# Side-chain changes in a minibinder against glycine cleavage system H protein

The target was the glycine cleavage system H protein from Alphaproteobacteria.

Target sequence: MPEDAANTTGQARDPDGTGRQNGNRTMKFTEEHEWLFAEGDIVTVGITTHAAEQLGDVVFVELPEVGDEVAKDDEIVVIESVKAASDILAPLDGEVVEVNEALTDEPGKVNDDPQGDAWFFKLKVSDMSPMEDYMDEAGYKDFIG

Starting binder sequence: SNKEKEELIKKLEKAIEEFIMFTERFVNEFKQGEVDEKEVKRFIKVYKKMQEKIFELIEAIAQ

Folding the sequences together gives this model.
């Protein structure tokens, strides 16, 4: 695996990095503290370290089902912590093609590795254009201060 | 092993603490009139899942 895949947009990282950046790999962030990793027509969604810290200990995760068709802003993940409830809204129209079932059995993984192993779901997306409206890493870091 | 049982006991303590904190949060929200039917159903679902985890840990310790 490549070791030096800092992307071109402000040191945003994908898992493990790569020695090469290509145009089909994009990392974006929402104002709702979600990270979005697009590779080809697949978008992987999780929550940022900042969000996990704000939530406190996560005790329950409810995931969508593979095959679900979702529209942007649909409520598709439920997260419960000792401090609060939170939802993940679909960041794009798409079909759920994979879910991280480990989170239902071990919800504390969300706190342990939120931007790595604790991804929530993957969408297959036909219209990637809304990704352009989301923040890169530098913008997100400015947003959270 | 004794180390494995000690680790399981710490996990059980944490699970019980989380269960207590989660249920206290719900009670406080309920007292403040902030709980509707959807939230009651979600609470029951989460409660059952956390209880299952606690039972699994107790069974693992007993082995």
């Amino acid at each position: 695996m490549p070791e030096d895949a800092a992307n071109t947009t402000g040191q945003a990282r994908d898992p493990d990095g790569t020695g090469r950046q290509n145009g089909n790999r994009t990392m974006k962030f929402t104002e709702e503290h979600e990270w979005l990793f697009a590779e080809g027509d697949i978008v992987t969604v999780g929550i940022t370290t900042h969000a996990a810290e704000q939530l406190g200990d996560v005790v329950f995760v409810e995931l969508p089902e593979v095959g679900d068709e979702v529209a942007k802003d649909d409520e598709i993940v439920v997260i419960e912590s000792v401090k609060a409830a939170s939802d993940i809204l679909a960041p794009l129209d798409g079909e759920v093609v994979e879910v991280n079932e480990a989170l239902t059995d071990e919800p504390g993984k969300v706190n342990d590795d939120p931007q790595g192993d604790a991804w929530f779901f993957k969408l297959k997306v036909s219209d990637m254009s809304p990704m352009e409206d989301y923040m890169d890493e530098a913008g997100y870091k400015d947003f959270i201060g | 092993s004794n180390k494995e049982k000690e680790e399981l006991i710490k996990k059980l303590e944490k699970a019980i603490e989380e269960f207590i904190m989660f249920t206290e949060r719900f009670v406080n929200e309920f007292k403040q009139g902030e709980v509707d039917e959807k939230e009651v159903k979600r609470f029951i679902k989460v409660y059952k899942k956390m209880q299952e985890k606690i039972f699994e840990l107790i069974e693992a310790i007993a082995q």

All structures and binding changes described here were predicted by computation, and none was observed experimentally.

Round 1. Within the binder, Met21Leu and Arg25Ile together greatly decreased predicted affinity. On the binder's first helix, Met21 had rested against target Val82. Arg25 had formed a salt bridge with target Glu80, hydrogen-bonded to the backbone of Ser81 and Ala84, and lain against Lys83 and Ala84. Isoleucine cannot make those polar bonds, but the variant could not be placed reliably, and the two effects were not separable.

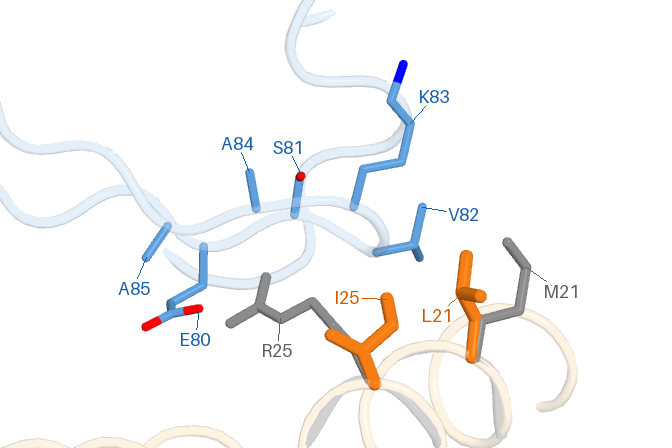
Arg25Ile and Met21Leu overlaid on the earlier pose near target residues Glu80 to Ala85, with old side chains gray, new ones orange and target residues blue. These views use one predicted model apiece and draw its polar contacts as dashes; the text follows the consensus of the predictions, so the two can differ.

Round 2. With the running best, still the starting design, as the baseline, Arg25Glu lowered predicted affinity. Glu25 only grazed target Val82, and the binder shifted. The reversed charge could not pair with target Glu80, nor could a carboxylate donate hydrogen bonds to the backbone, which probably explained the loss.

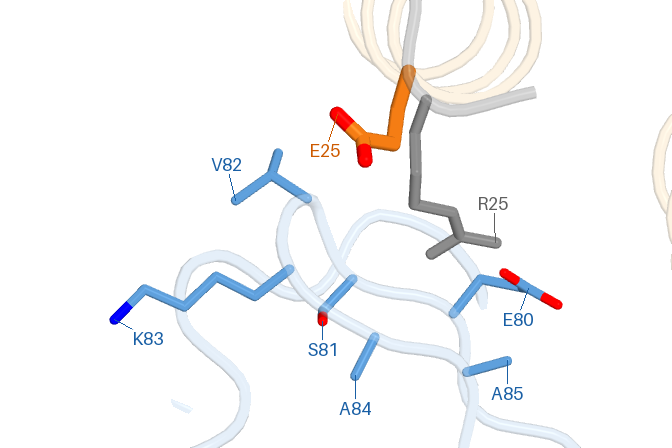
Arg25Glu beside target residues Glu80 to Ala85.

Round 3. Weaker binding was computed for Arg25Gln. Gln25 leaned on target Val82 but reproduced none of arginine's bonds, and the binder shifted again. A neutral, polar side chain did not suffice, suggesting that arginine's reach and positive charge mattered.

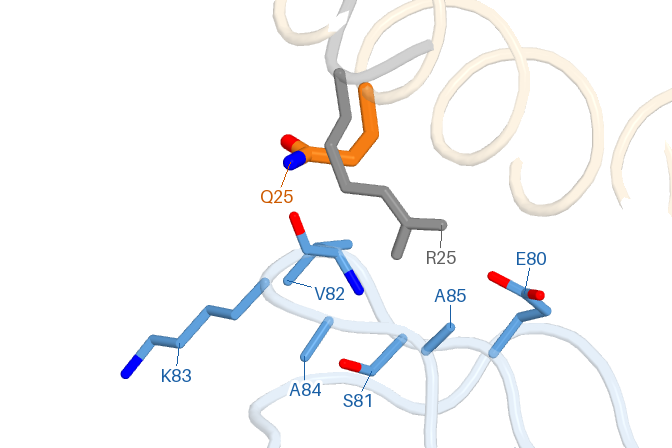
Arg25Gln beside target residues Glu80 to Ala85.

Round 4. The paired changes Phe22Thr and Arg25Glu sharply decreased predicted affinity, leaving no dependable binding geometry. Binder Phe22 had lain against target Glu80. The drop exceeded that for Arg25Glu alone, so losing the ring probably added to the cost.

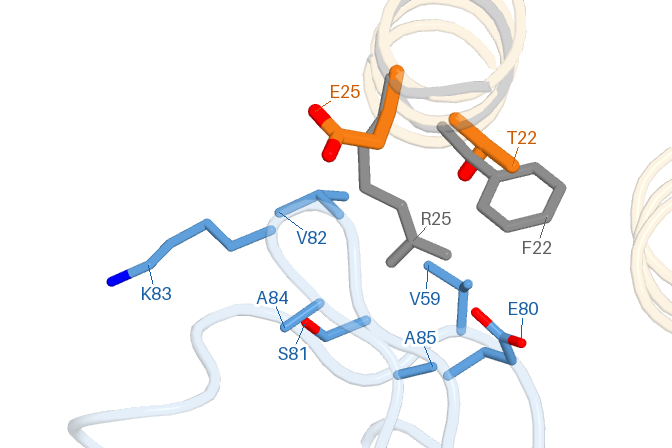
Arg25Glu and Phe22Thr overlaid on the earlier pose near target Val59 and Glu80 to Ala85.

Round 5. Relative to the running best, Arg25Phe lowered expected affinity. The ring settled against target Val82 and Lys83 in a shifted pose. This packing apparently could not replace the salt bridge and backbone hydrogen bonds.

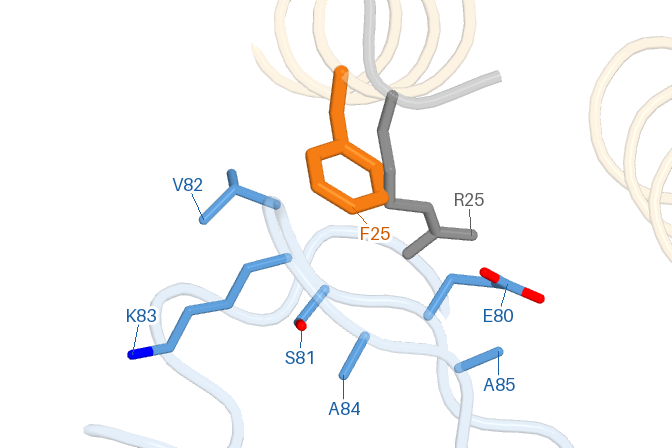
Arg25Phe beside target residues Glu80 to Ala85.

Round 6. Tighter binding was computed for Phe22Tyr. The binder's ring stayed against target Glu80, now also met Val59, and gained a hydrogen bond to Glu80. Tyrosine likely suited this spot because its hydroxyl can bond to an acid while its ring covers nonpolar surface. The variant became the running best.

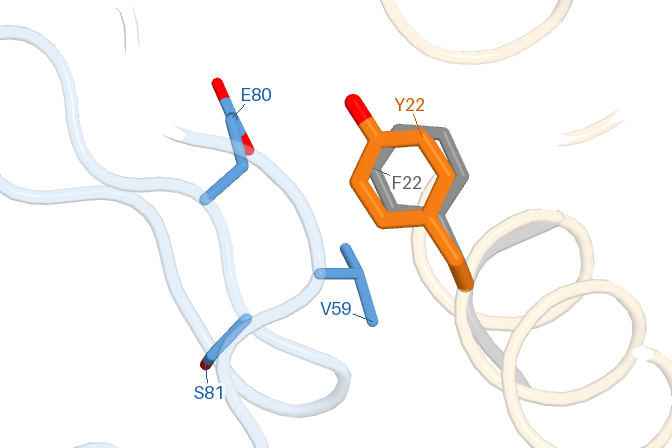
Phe22Tyr beside target Val59, Glu80 and Ser81.

Round 7. The Glu18Phe change greatly decreased the binder's predicted affinity. On the first helix, Glu18 had touched target Val59 and Val82 while sitting near the like charge of Asp57. Phenylalanine removed that charge but may have been too bulky or too nonpolar beside the aspartate. No reliable pose emerged to settle the question.

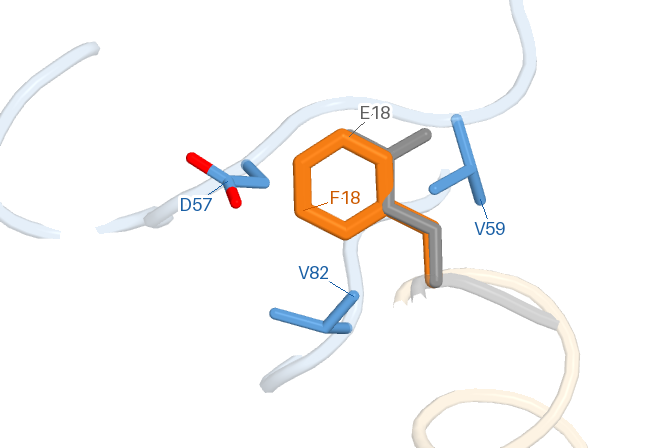
Glu18Phe overlaid on the earlier pose near target Asp57, Val59 and Val82.

Round 8. Against the running best, which now carried Tyr22, Arg25Glu lowered predicted affinity steeply. Glu25 gave up arginine's bonds and contacted only target Val82. The binder shifted, and its Lys14 lost a salt bridge to target Asp57. Tyr22 evidently did not make Arg25 dispensable.

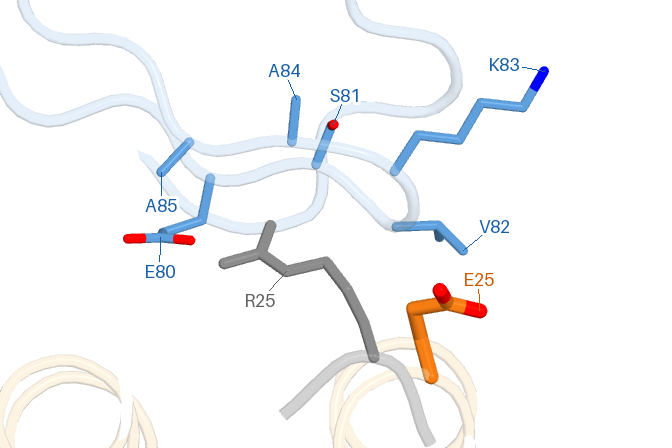
Arg25Glu beside target residues Glu80 to Ala85.

Round 9. Weaker binding was computed for Met21Thr. Both side chains touched target Val82, so the contacts did not explain the result. Threonine is shorter, more polar and less favorable in a helix, any of which may have contributed.

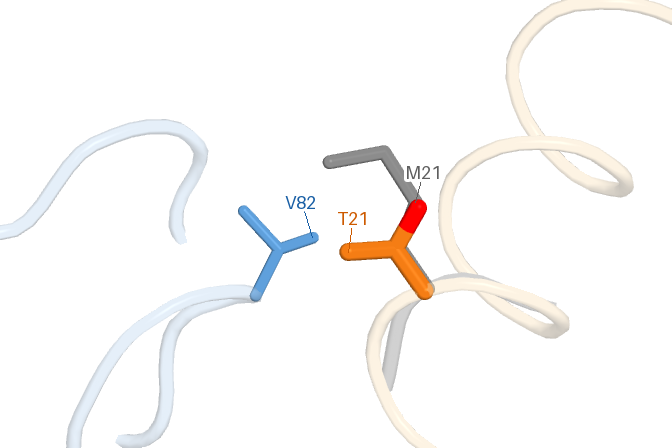
Met21Thr beside target Val82.

Round 10. On the binder's second helix, the Lys49Phe change increased predicted affinity. Lys49 had rested on target Phe60, whereas Phe49 reached both Phe60 and Pro107, two nonpolar rings that plausibly favored an aromatic partner. Binder Lys53 also gained a salt bridge and a backbone hydrogen bond with target Asp105, which may have helped. Phe49 joined Tyr22 in the running best.

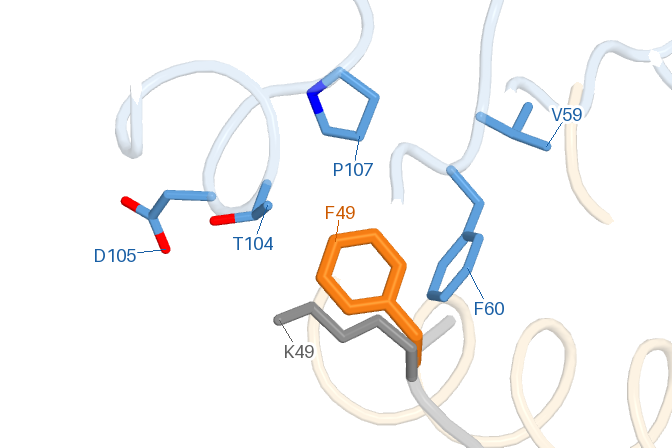
Lys49Phe beside target Val59, Phe60, Thr104, Asp105 and Pro107.

Round 11. With the running best as the baseline, Arg42His and Lys45Arg together lowered predicted affinity. On the second helix, Arg42 had lain against target Val78 and Glu80. His42 left Val78, met Phe60 and hydrogen-bonded to Glu80. Arg45 kept lysine's salt bridge to target Glu62 but not its contact with Phe60. Lost nonpolar packing may have been responsible, although neither change was tested alone.

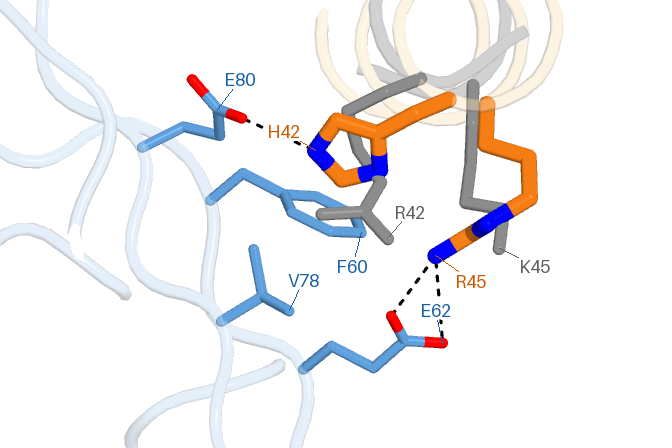
Arg42His and Lys45Arg beside target Phe60, Glu62, Val78 and Glu80.

Round 12. Tighter binding was computed for Glu18Gln combined with Arg42Met. Gln18 kept its packing on target Asp57, Val59 and Val82, and replaced the like-charge pairing with a hydrogen bond to Asp57. Met42 retained the contacts with target Val78 and Glu80 and added Phe60, as might be expected of a flexible nonpolar chain. Either change could have produced the gain, and both entered the running best.

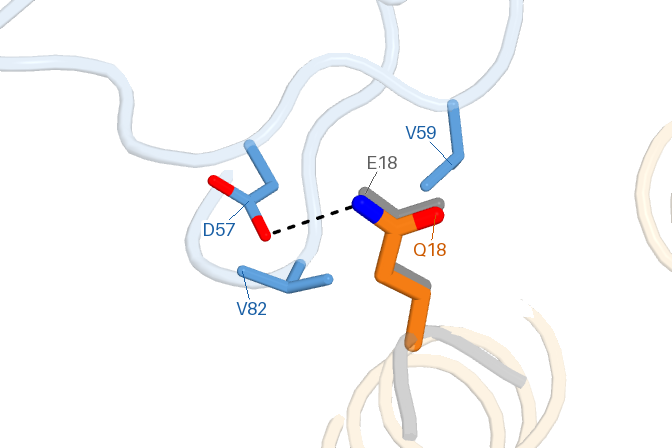
Glu18Gln beside target Asp57, Val59 and Val82.

Round 13. Within the binder, Tyr22Lys greatly decreased predicted affinity, and the complex could not be modelled with confidence. Lysine might in principle have paired with target Glu80, but it lacked the ring that had covered both Val59 and Glu80. Complementary charge alone seemed insufficient here.

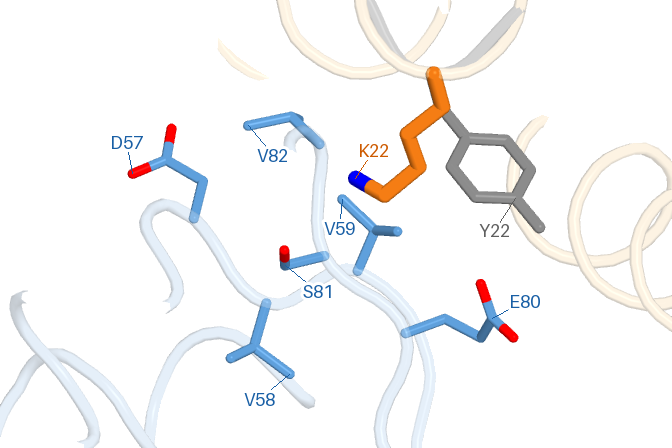
Tyr22Lys overlaid on the earlier pose near target Asp57 to Val59 and Glu80 to Val82.

Round 14. Compared with the running best, Tyr22His lowered expected affinity. His22 kept the contact with target Val59 and the hydrogen bond to Glu80, but no longer packed against Glu80. Binder Lys45 also left target Phe60, while binder Lys38 gained a salt bridge to target Glu75. The smaller ring probably filled the site less well.

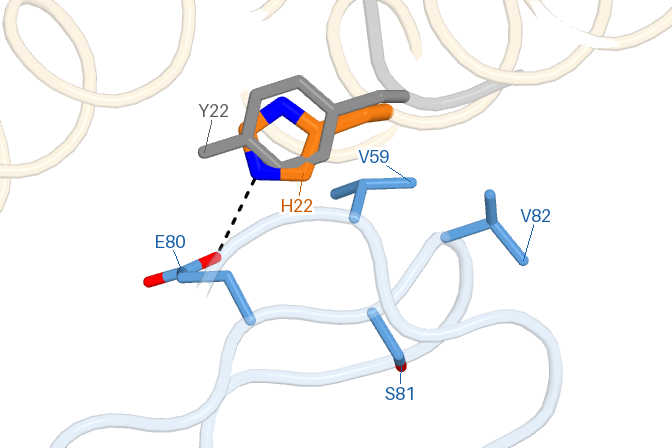
Tyr22His beside target Val59 and Glu80 to Val82.

Round 15. Weaker binding was computed for Arg25Val. The short, nonpolar valine only brushed target Val82. As with the other replacements for Arg25, the likely cost was the loss of bonds to target Glu80, Ser81 and Ala84.

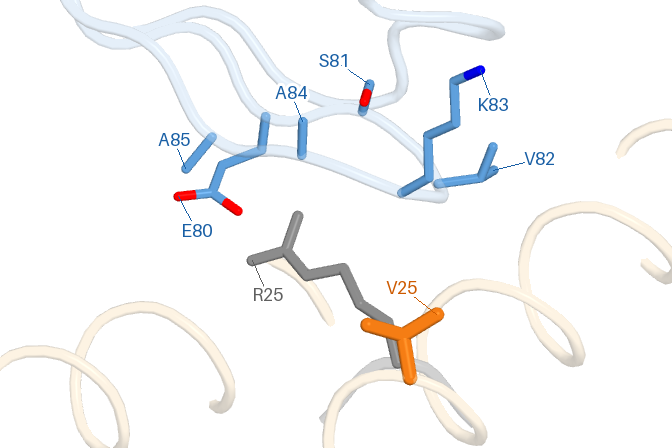
Arg25Val beside target residues Glu80 to Ala85.

Round 16. Together, Tyr22Leu and Arg25Thr sharply decreased the binder's predicted affinity. Leu22 made only marginal contact with target Val59, Ser81 and Val82, and Thr25 hydrogen-bonded to the Val82 backbone instead of making arginine's bonds. Both positions lost their hold on target Glu80, a plausible cause, though their shares could not be separated.

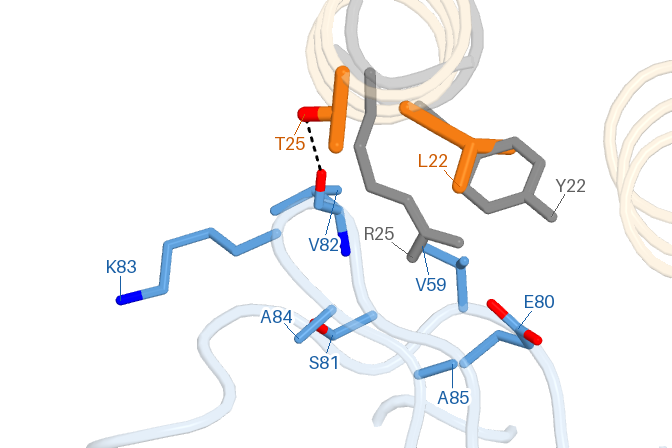
Arg25Thr and Tyr22Leu beside target Val59 and Glu80 to Ala85.

The best design overall came from round 12 and carried Glu18Gln, Phe22Tyr, Arg42Met and Lys49Phe. It was predicted to bind far more tightly than the starting design, with a confidently modelled interface.

Final binder sequence: SNKEKEELIKKLEKAIEQFIMYTERFVNEFKQGEVDEKEVKMFIKVYKFMQEKIFELIEAIAQ

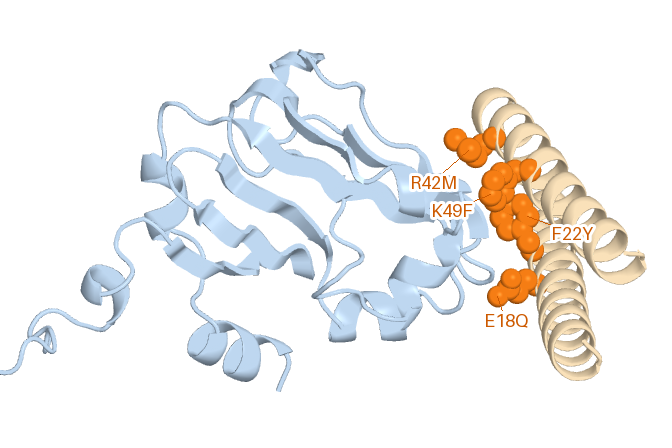
The whole final complex, with the target pale blue, the binder pale orange and side chains that differ from the start as orange spheres.

On the binder's first helix, the predictions favored two residues that gripped target Glu80. Arginine at position 25 paired with its charge and bonded to the neighboring backbone, while tyrosine at position 22 supplied both a hydrogen bond and a large ring against Val59 and Glu80. Methionine was preferred to threonine at position 21, beside target Val82. Glutamine at position 18 offered a neutral hydrogen-bond donor to target Asp57, although it was tested only together with Met42.

On the second helix, the predictions favored nonpolar coverage of target Phe60, by phenylalanine at position 49 and possibly methionine at position 42. Binder Lys45 both touched that ring and paired with target Glu62. Binder Val46, Met50 and Lys53 also contacted the target but were never varied. The predictions argued against every tested replacement of Arg25, against smaller or nonaromatic side chains at position 22, against phenylalanine at position 18, and against combining His42 with Arg45.